Recognition of PqqD by a nanobody

A phenylalanine on one helix of Paenibacillus PqqD (coenzyme PQQ synthesis protein D) marked the site in this study. Acidic and polar residues shared its helix, and a β-strand ran nearby. All structures and effects on binding described here came from computational prediction, and none was measured.

Target sequence: MASYIHKEKFEVLELDGESVILNADAFMVTTLNEVGSFCWSLLHEPCTIRQMIQTVQTHYAVEDESIEQDIEQFVTHLMDCGLIRHAS

Starting nanobody, numbered sequentially along its chain: EVQLVESGGGLVQPGGSLRLSCAASGGTSSRLYMGWFRQAPGKEREFVAAILSTFDAMAYADSVKGRFTISADNSKNTAYLQMNSLKPEDTAVYYCAKGTRSDWDDWGQGTLVTVSS

Modelled complex:
């Protein structure tokens, strides 16, 4: 239903599949592990939580139902950090 | 109802270290989305650090990055804030908060950290 996208073009440093995202305007630094970095990369374009879940399940060949809640919490975290916004 | 209990605050000299703990009880979540905030006298509450234990997603204010480390122990429903190289500017009441789908819904009562010689 609701779609999400990167709030703006952030400076991102990658190392060993993990990411460090610099939000200079908010004076914050966010780090993500490999799975978090993958999910973050999907948000270059408008993406719903349902689409993220399907993409993660396909990419990692997982059927665990808990991934839905994990992704919802991840999106909430990114919103709280000022890194993503609702796509209109 | 979720209850959050901070501990570990105290008086420490500049350059010293403290470890704050925030134990969560109640609720039904098996995953930790926890944050630390601080408020110095006469100032607005400010963000310090947050962790979503899923994906090891961590965020830090620039002023503490490299000195503070947030971590979580899901089996104990506890988040930790390791504070190293403490400065007088870190003096504040530190609050933990637990996040949900909408924002930071639950808050502790705070633990005082004083950095002074």
């Amino acid at each position: 239903m609701a779609s999400y996208i990167h709030k703006e073009k952030f400076e991102v440093l990658e190392l060993d599949g993990e990411s460090v995202i610099l939000n200079a305007d908010a004076f914050m630094v966010t780090t993500l592990n490999e799975v978090g970095s993958f999910c973050w990369s999907l948000l270059h374009e408008p993406c719903t939580i349902r689409q993220m879940i399907q993409t993660v399940q396909t990419h990692y060949a997982v059927e665990d139902e808990s991934i839905e809640q994990d992704i919802e919490q991840f999106v909430t975290h990114l919103m709280d950090c000022g890194l993503i916004r609702h796509a209109s | 109802e979720v209850q959050l209990v901070e501990s570990g605050g105290g008086l420490v000299q500049p350059g010293g270290s403290l470890r704050l703990s925030c134990a969560a009880s109640g609720g039904t979540s098996s995953r930790l989305y926890m944050g630390w905030f601080r408020q110095a006298p006469g100032k607005e509450r400010e963000f310090v650090a947050a962790i979503l234990s899923t994906f090891d997603a961590m965020a830090y204010a620039d002023s503490v990055k490299g000195r503070f480390t947030i971590s979580a122990d899901n089996s104990k429903n506890t988040a930790y804030l390791q504070m190293n190289s403490l400065k007088p500017e870190d003096t504040a009441v530190y609050y933990c908060a637990k996040g949900t789908r909408s924002d930071w819904d639950d808050w502790g009562q705070g633990t005082l950290v004083t950095v002074s010689s």

That phenylalanine, target F74, met binder L52, F55 and A57 in CDR2. Binder M58, Y60 and D62 paired backbone to backbone with target T31, V29 and F27, while CDR1 and CDR3 reached the polar side chains of the helix. Each variant was made from the baseline, the best design up to that point, and compared with it.

With Y33→F introduced in CDR1, the predicted affinity of the binder fell. The tyrosine had rested against target H77 and hydrogen-bonded to H77 and D80. Phenylalanine kept the ring without the hydroxyl, and the variant could not be placed reliably on the target. The hydroxyl therefore seemed to matter in this baseline.

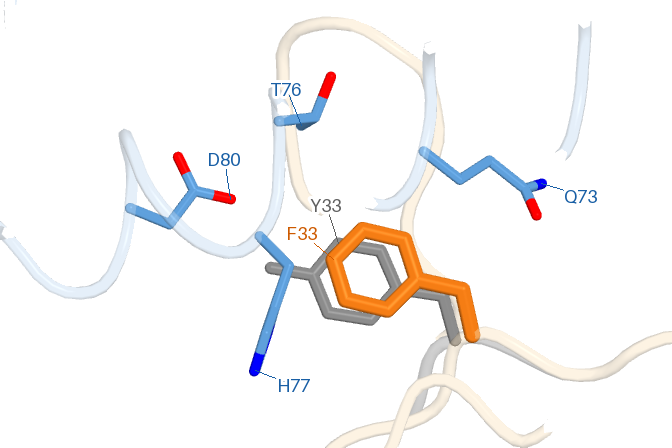
Binder Y33→F near target Q73, T76, H77 and D80, with the old side chain gray, the new one orange and target residues blue. Only one of the repeated predictions is pictured each time, with dashes for its possible hydrogen bonds; only those that persist from model to model count as bonds in the text.

Under R101→H in CDR3, predicted binding was essentially unaffected. Histidine gave up the arginine's salt bridge to target E72 but kept the backbone hydrogen bond to T76, and binder R31 gained a hydrogen bond to target Q69. The salt bridge was apparently dispensable or compensated, but with no net gain the change was not kept.

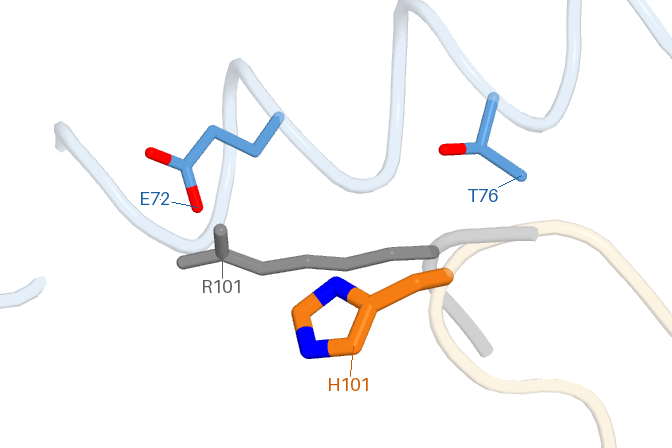
Binder R101→H beside target E72 and T76.

The model estimated that T54→S in CDR2 did little to binding. Serine lay against target D70 as threonine had, suggesting little need for the methyl group. Neighboring binder F55 lost its backbone-to-backbone bond with target N33 and its contact with G36, at no evident net cost. The baseline stood.

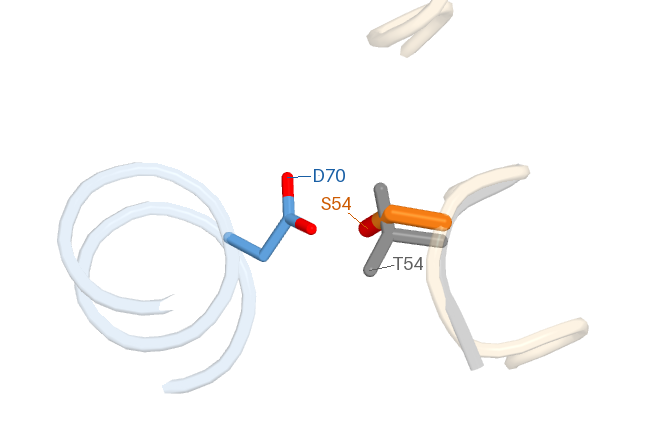
Binder T54→S beside target D70.

For L52→Y in CDR2, the prediction was impaired binding. Leucine had fitted against target Q73, F74 and H77, whereas the tyrosine variant had no dependable pose. A long, rigid ring with a polar tip probably suited this patch less well than a compact hydrocarbon.

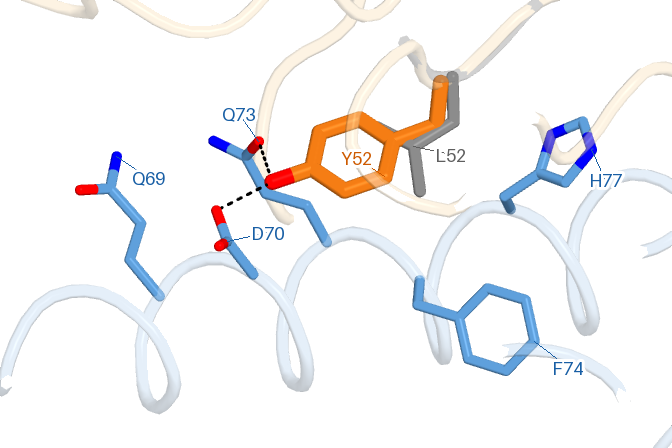
Binder L52→Y among target Q69, D70, Q73, F74 and H77.

The F55→Y variant was predicted to bind less tightly than the baseline. This CDR2 phenylalanine had nestled among target V35, G36, D70, I71 and F74, with its backbone hydrogen-bonded to N33. The variant's position was uncertain, but an added hydroxyl could plausibly have crowded this largely nonpolar pocket or been buried without a partner.

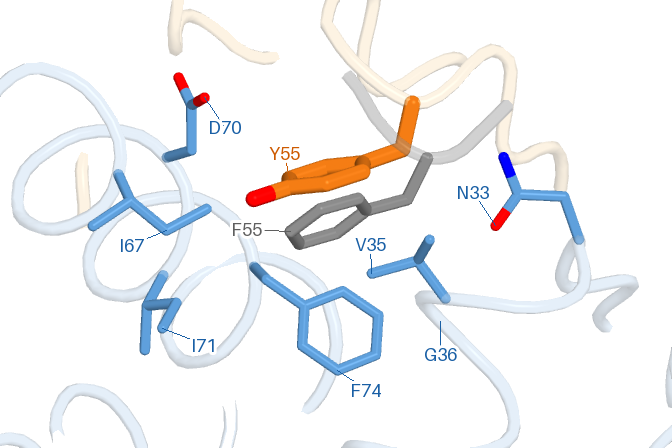
Binder F55→Y, laid onto the earlier design's pose, among target N33, V35, G36, I67, D70, I71 and F74.

Under R31→S, T54→S and M58→K together, predicted affinity went up. In CDR1, S31 replaced the arginine's salt bridge to target D70 with hydrogen bonds to D70 and Q73. In CDR2, S54 still touched D70, and K58 kept the bond to target T31, which required only backbone atoms. A short polar residue may have suited the helix surface, but no single change could be credited, and T54→S alone had been neutral. All three entered the baseline.

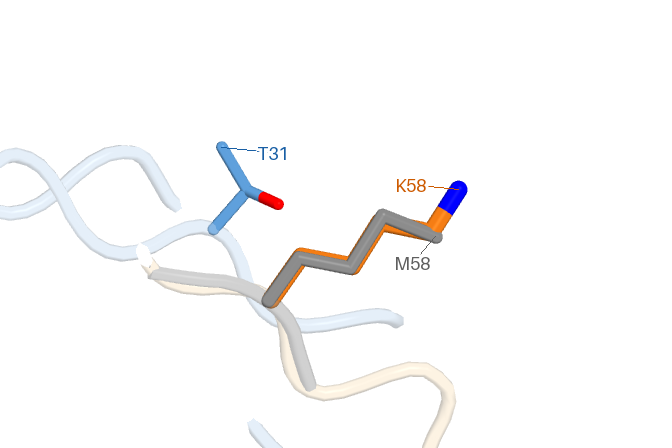
Binder M58→K beside target T31.

With Y33→F introduced into this new baseline, predicted affinity fell sharply. The tyrosine had contacted target H77 and hydrogen-bonded to D80, and without its hydroxyl the complex again could not be modelled with confidence. Leaving the D80 carboxylate without that partner was a likely cause.

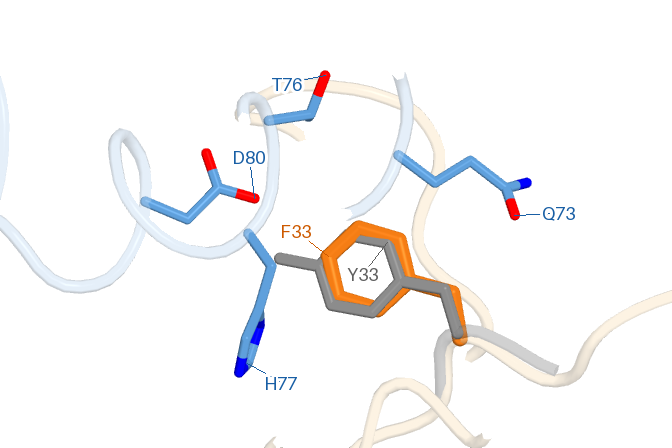
Binder Y33→F near target Q73, T76, H77 and D80.

Under Y33→W, predicted binding was far worse. Tryptophan offered both an aromatic face and a hydrogen-bond donor, yet no reliable pose emerged. Its bulkier ring holds the donor in a different place and presumably could not reproduce the tyrosine's fit to target H77 and D80.

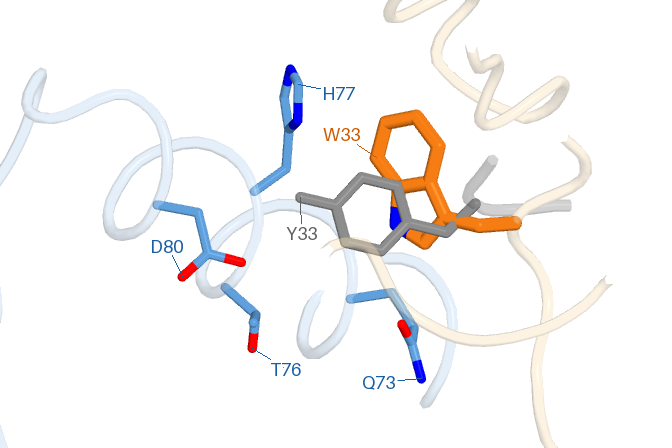
Binder Y33→W near target Q73, T76, H77 and D80.

The model estimated that F55→V greatly diminished binding, and it left the binder's placement in doubt. Valine is nonpolar but probably too short to span the pocket from target V35 and G36 to I71 and F74. Together with the tyrosine result, this suggested a pocket that selected for size and shape as well as hydrophobicity.

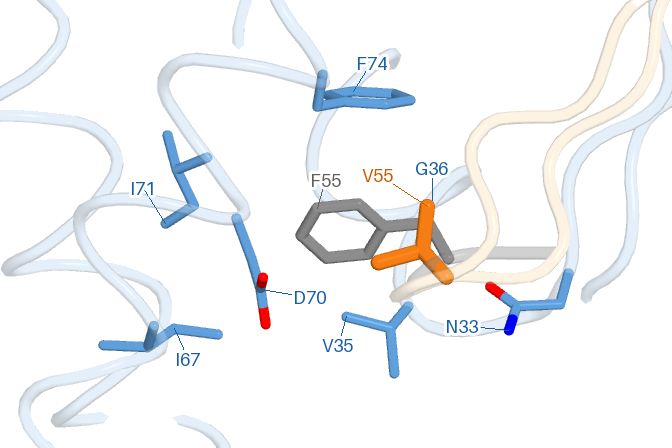
Binder F55→V, laid onto the earlier design's pose, among target N33, V35, G36, I67, D70, I71 and F74.

For W104→Y in CDR3, the prediction was improved binding. Neither residue touched the target consistently, and elsewhere binder S31 lost its hydrogen bond to target D70 and binder R101 its backbone bond to T76. The contacts did not explain the gain, although an effect on loop conformation was possible. Y104 was carried forward.

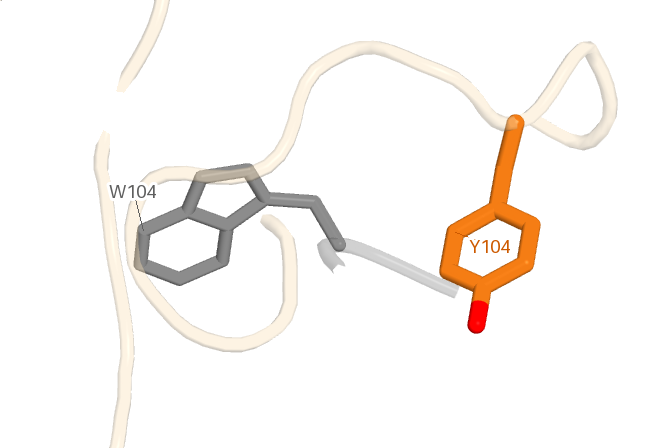
Binder W104→Y, with the old binder laid onto the new pose and no target residue close enough to be drawn.

The Y33→M variant was predicted to bind much less tightly than the baseline. Tyrosine had been lying against target H77 and hydrogen-bonding to H77 and D80. Flexible methionine had neither a ring nor a donor to offer, which may explain why no convincing complex was obtained.

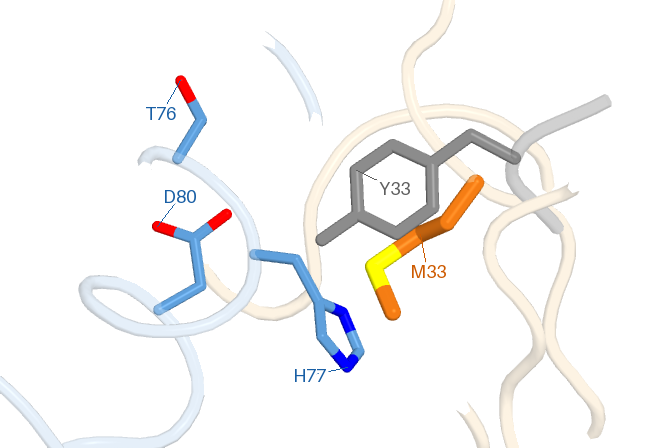
Binder Y33→M near target T76, H77 and D80.

Under Y33→F, now alongside Y104, predicted affinity went down steeply. This time the pose could be read: the ring still lay against target H77, but the hydrogen bonds to H77 and D80 were gone. Ring packing alone appeared insufficient in this baseline.

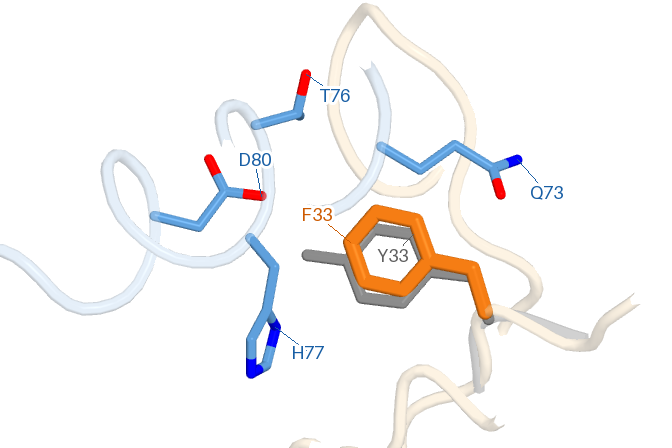
Binder Y33→F with target Q73, T76, H77 and D80.

With L52→K introduced, predicted affinity fell markedly. Lysine put a charge where leucine had covered target Q73, F74 and H77, and the variant found no trustworthy pose. Shielding that charge from water would probably have been costly. Both replacements of L52 were thus consistent with a need for a compact, nonpolar side chain.

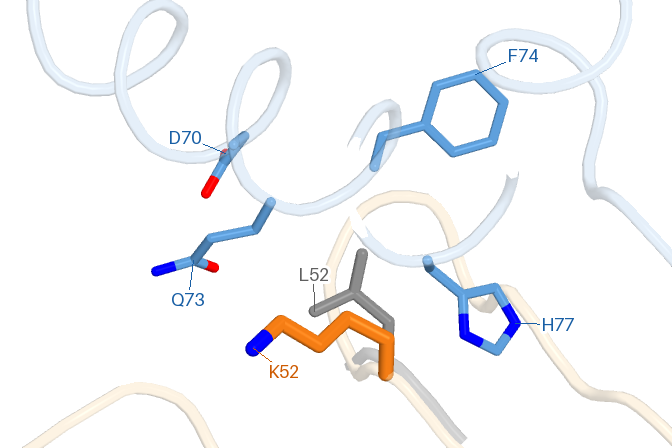
Binder L52→K among target D70, Q73, F74 and H77.

Under R101→Y, predicted binding was much worse. In this baseline the arginine only grazed target D80. Tyrosine instead reached toward the strand, touching target M28 and hydrogen-bonding to the backbone of A26, while binder D103 came close to the like-charged D80. Since histidine had been tolerated earlier, a rearranged loop and acid–acid repulsion seemed a likelier explanation than loss of the arginine itself.

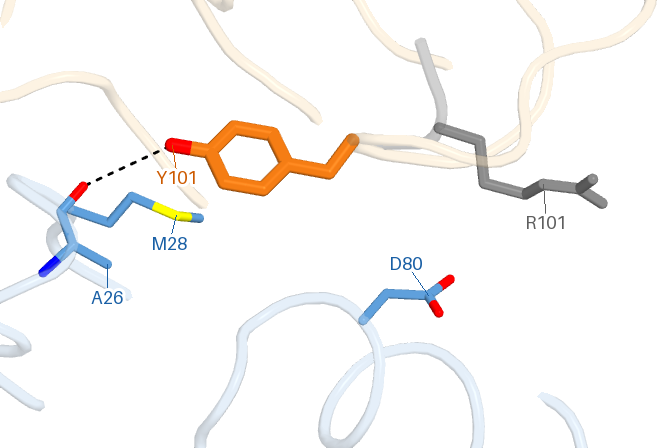
Binder R101→Y with target A26, M28 and D80.

The model estimated that G99→R in CDR3 boosted binding. Glycine had made no lasting contact, whereas arginine formed a salt bridge with target D80. Binder Y33 also gained packing against target Q73 and T76 and a hydrogen bond to the backbone of H77. The long cationic side chain appeared both to complement the acid and to settle the neighboring ring against the helix. R99 joined the baseline.

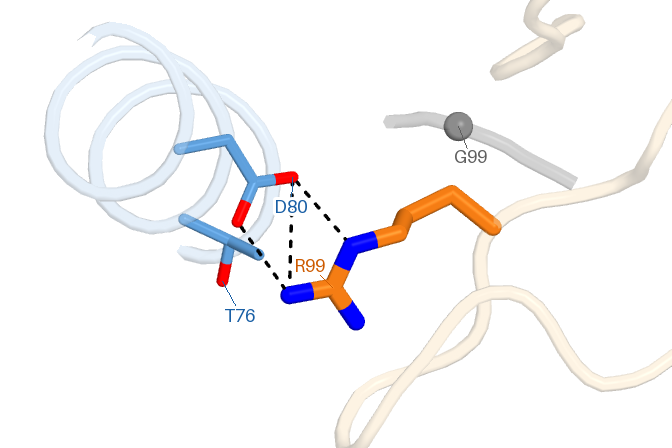
Binder G99→R beside target T76 and D80, with the old binder laid onto the new pose.

For Y33→F in the presence of R99, the prediction was improved binding. The ring kept its contacts with target Q73, T76 and H77 while giving up the hydrogen bonds to D80 and the H77 backbone. The same change had been very costly in a baseline that differed only at position 99. Arginine had probably taken over as the partner of D80, leaving the hydroxyl redundant and perhaps costly to bury. F33 was retained.

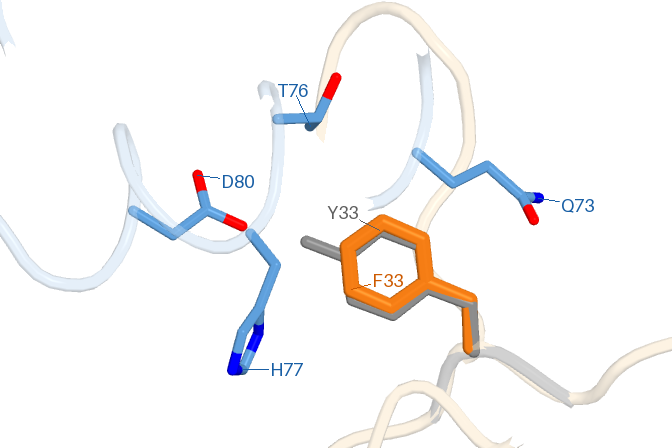
Binder Y33→F against target Q73, T76, H77 and D80.

The S54→K variant was predicted to bind less tightly than the baseline. Lysine kept the serine's contact with target D70 and added salt bridges to D64 and D70, and binder L52 gained contact with target H77. However, binder S31 lost its hydrogen bond to target Q73, and binder F55 its packing against I71. Salt bridges exposed to water often yield little, and these may not have repaid the disturbance around the pocket. S54 stayed.

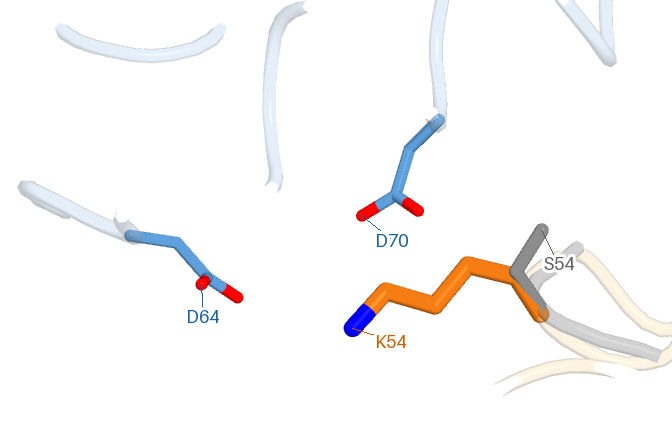
Binder S54→K beside target D64 and D70.

The best design overall carried R31→S, Y33→F, T54→S, M58→K, G99→R and W104→Y. It was predicted to bind far better than the starting nanobody, with a confidently modelled interface.

Final sequence: EVQLVESGGGLVQPGGSLRLSCAASGGTSSSLFMGWFRQAPGKEREFVAAILSSFDAKAYADSVKGRFTISADNSKNTAYLQMNSLKPEDTAVYYCAKRTRSDYDDWGQGTLVTVSS

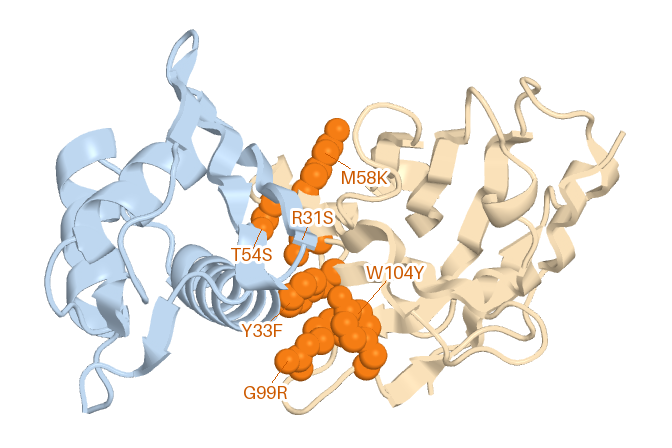
The whole final complex, with the target pale blue, the binder pale orange and side chains that differ from the start shown as orange spheres.

The predictions favored a nonpolar core in CDR2: phenylalanine at binder position 55, in the pocket of target V35, G36, I71 and F74, and leucine at 52, against Q73 and F74. Backbone pairing of binder 58, 60 and 62 with the target strand persisted alongside it. Target D80 appeared to need a polar partner, supplied by tyrosine at binder 33 or, better, by arginine at 99. With that arginine present, phenylalanine was the preferred ring at 33, against target Q73, T76 and H77. Small polar residues were accommodated at binder 31 and 54, and tyrosine was favored at 104 for reasons the contacts did not reveal.

The predictions argued against valine or tyrosine at binder 55, tyrosine or lysine at 52, tryptophan or methionine at 33, and tyrosine at 101. They also disfavored removing the hydroxyl at 33 before target D80 had another partner, and adding salt bridges through lysine at 54 at the expense of the neighboring fit.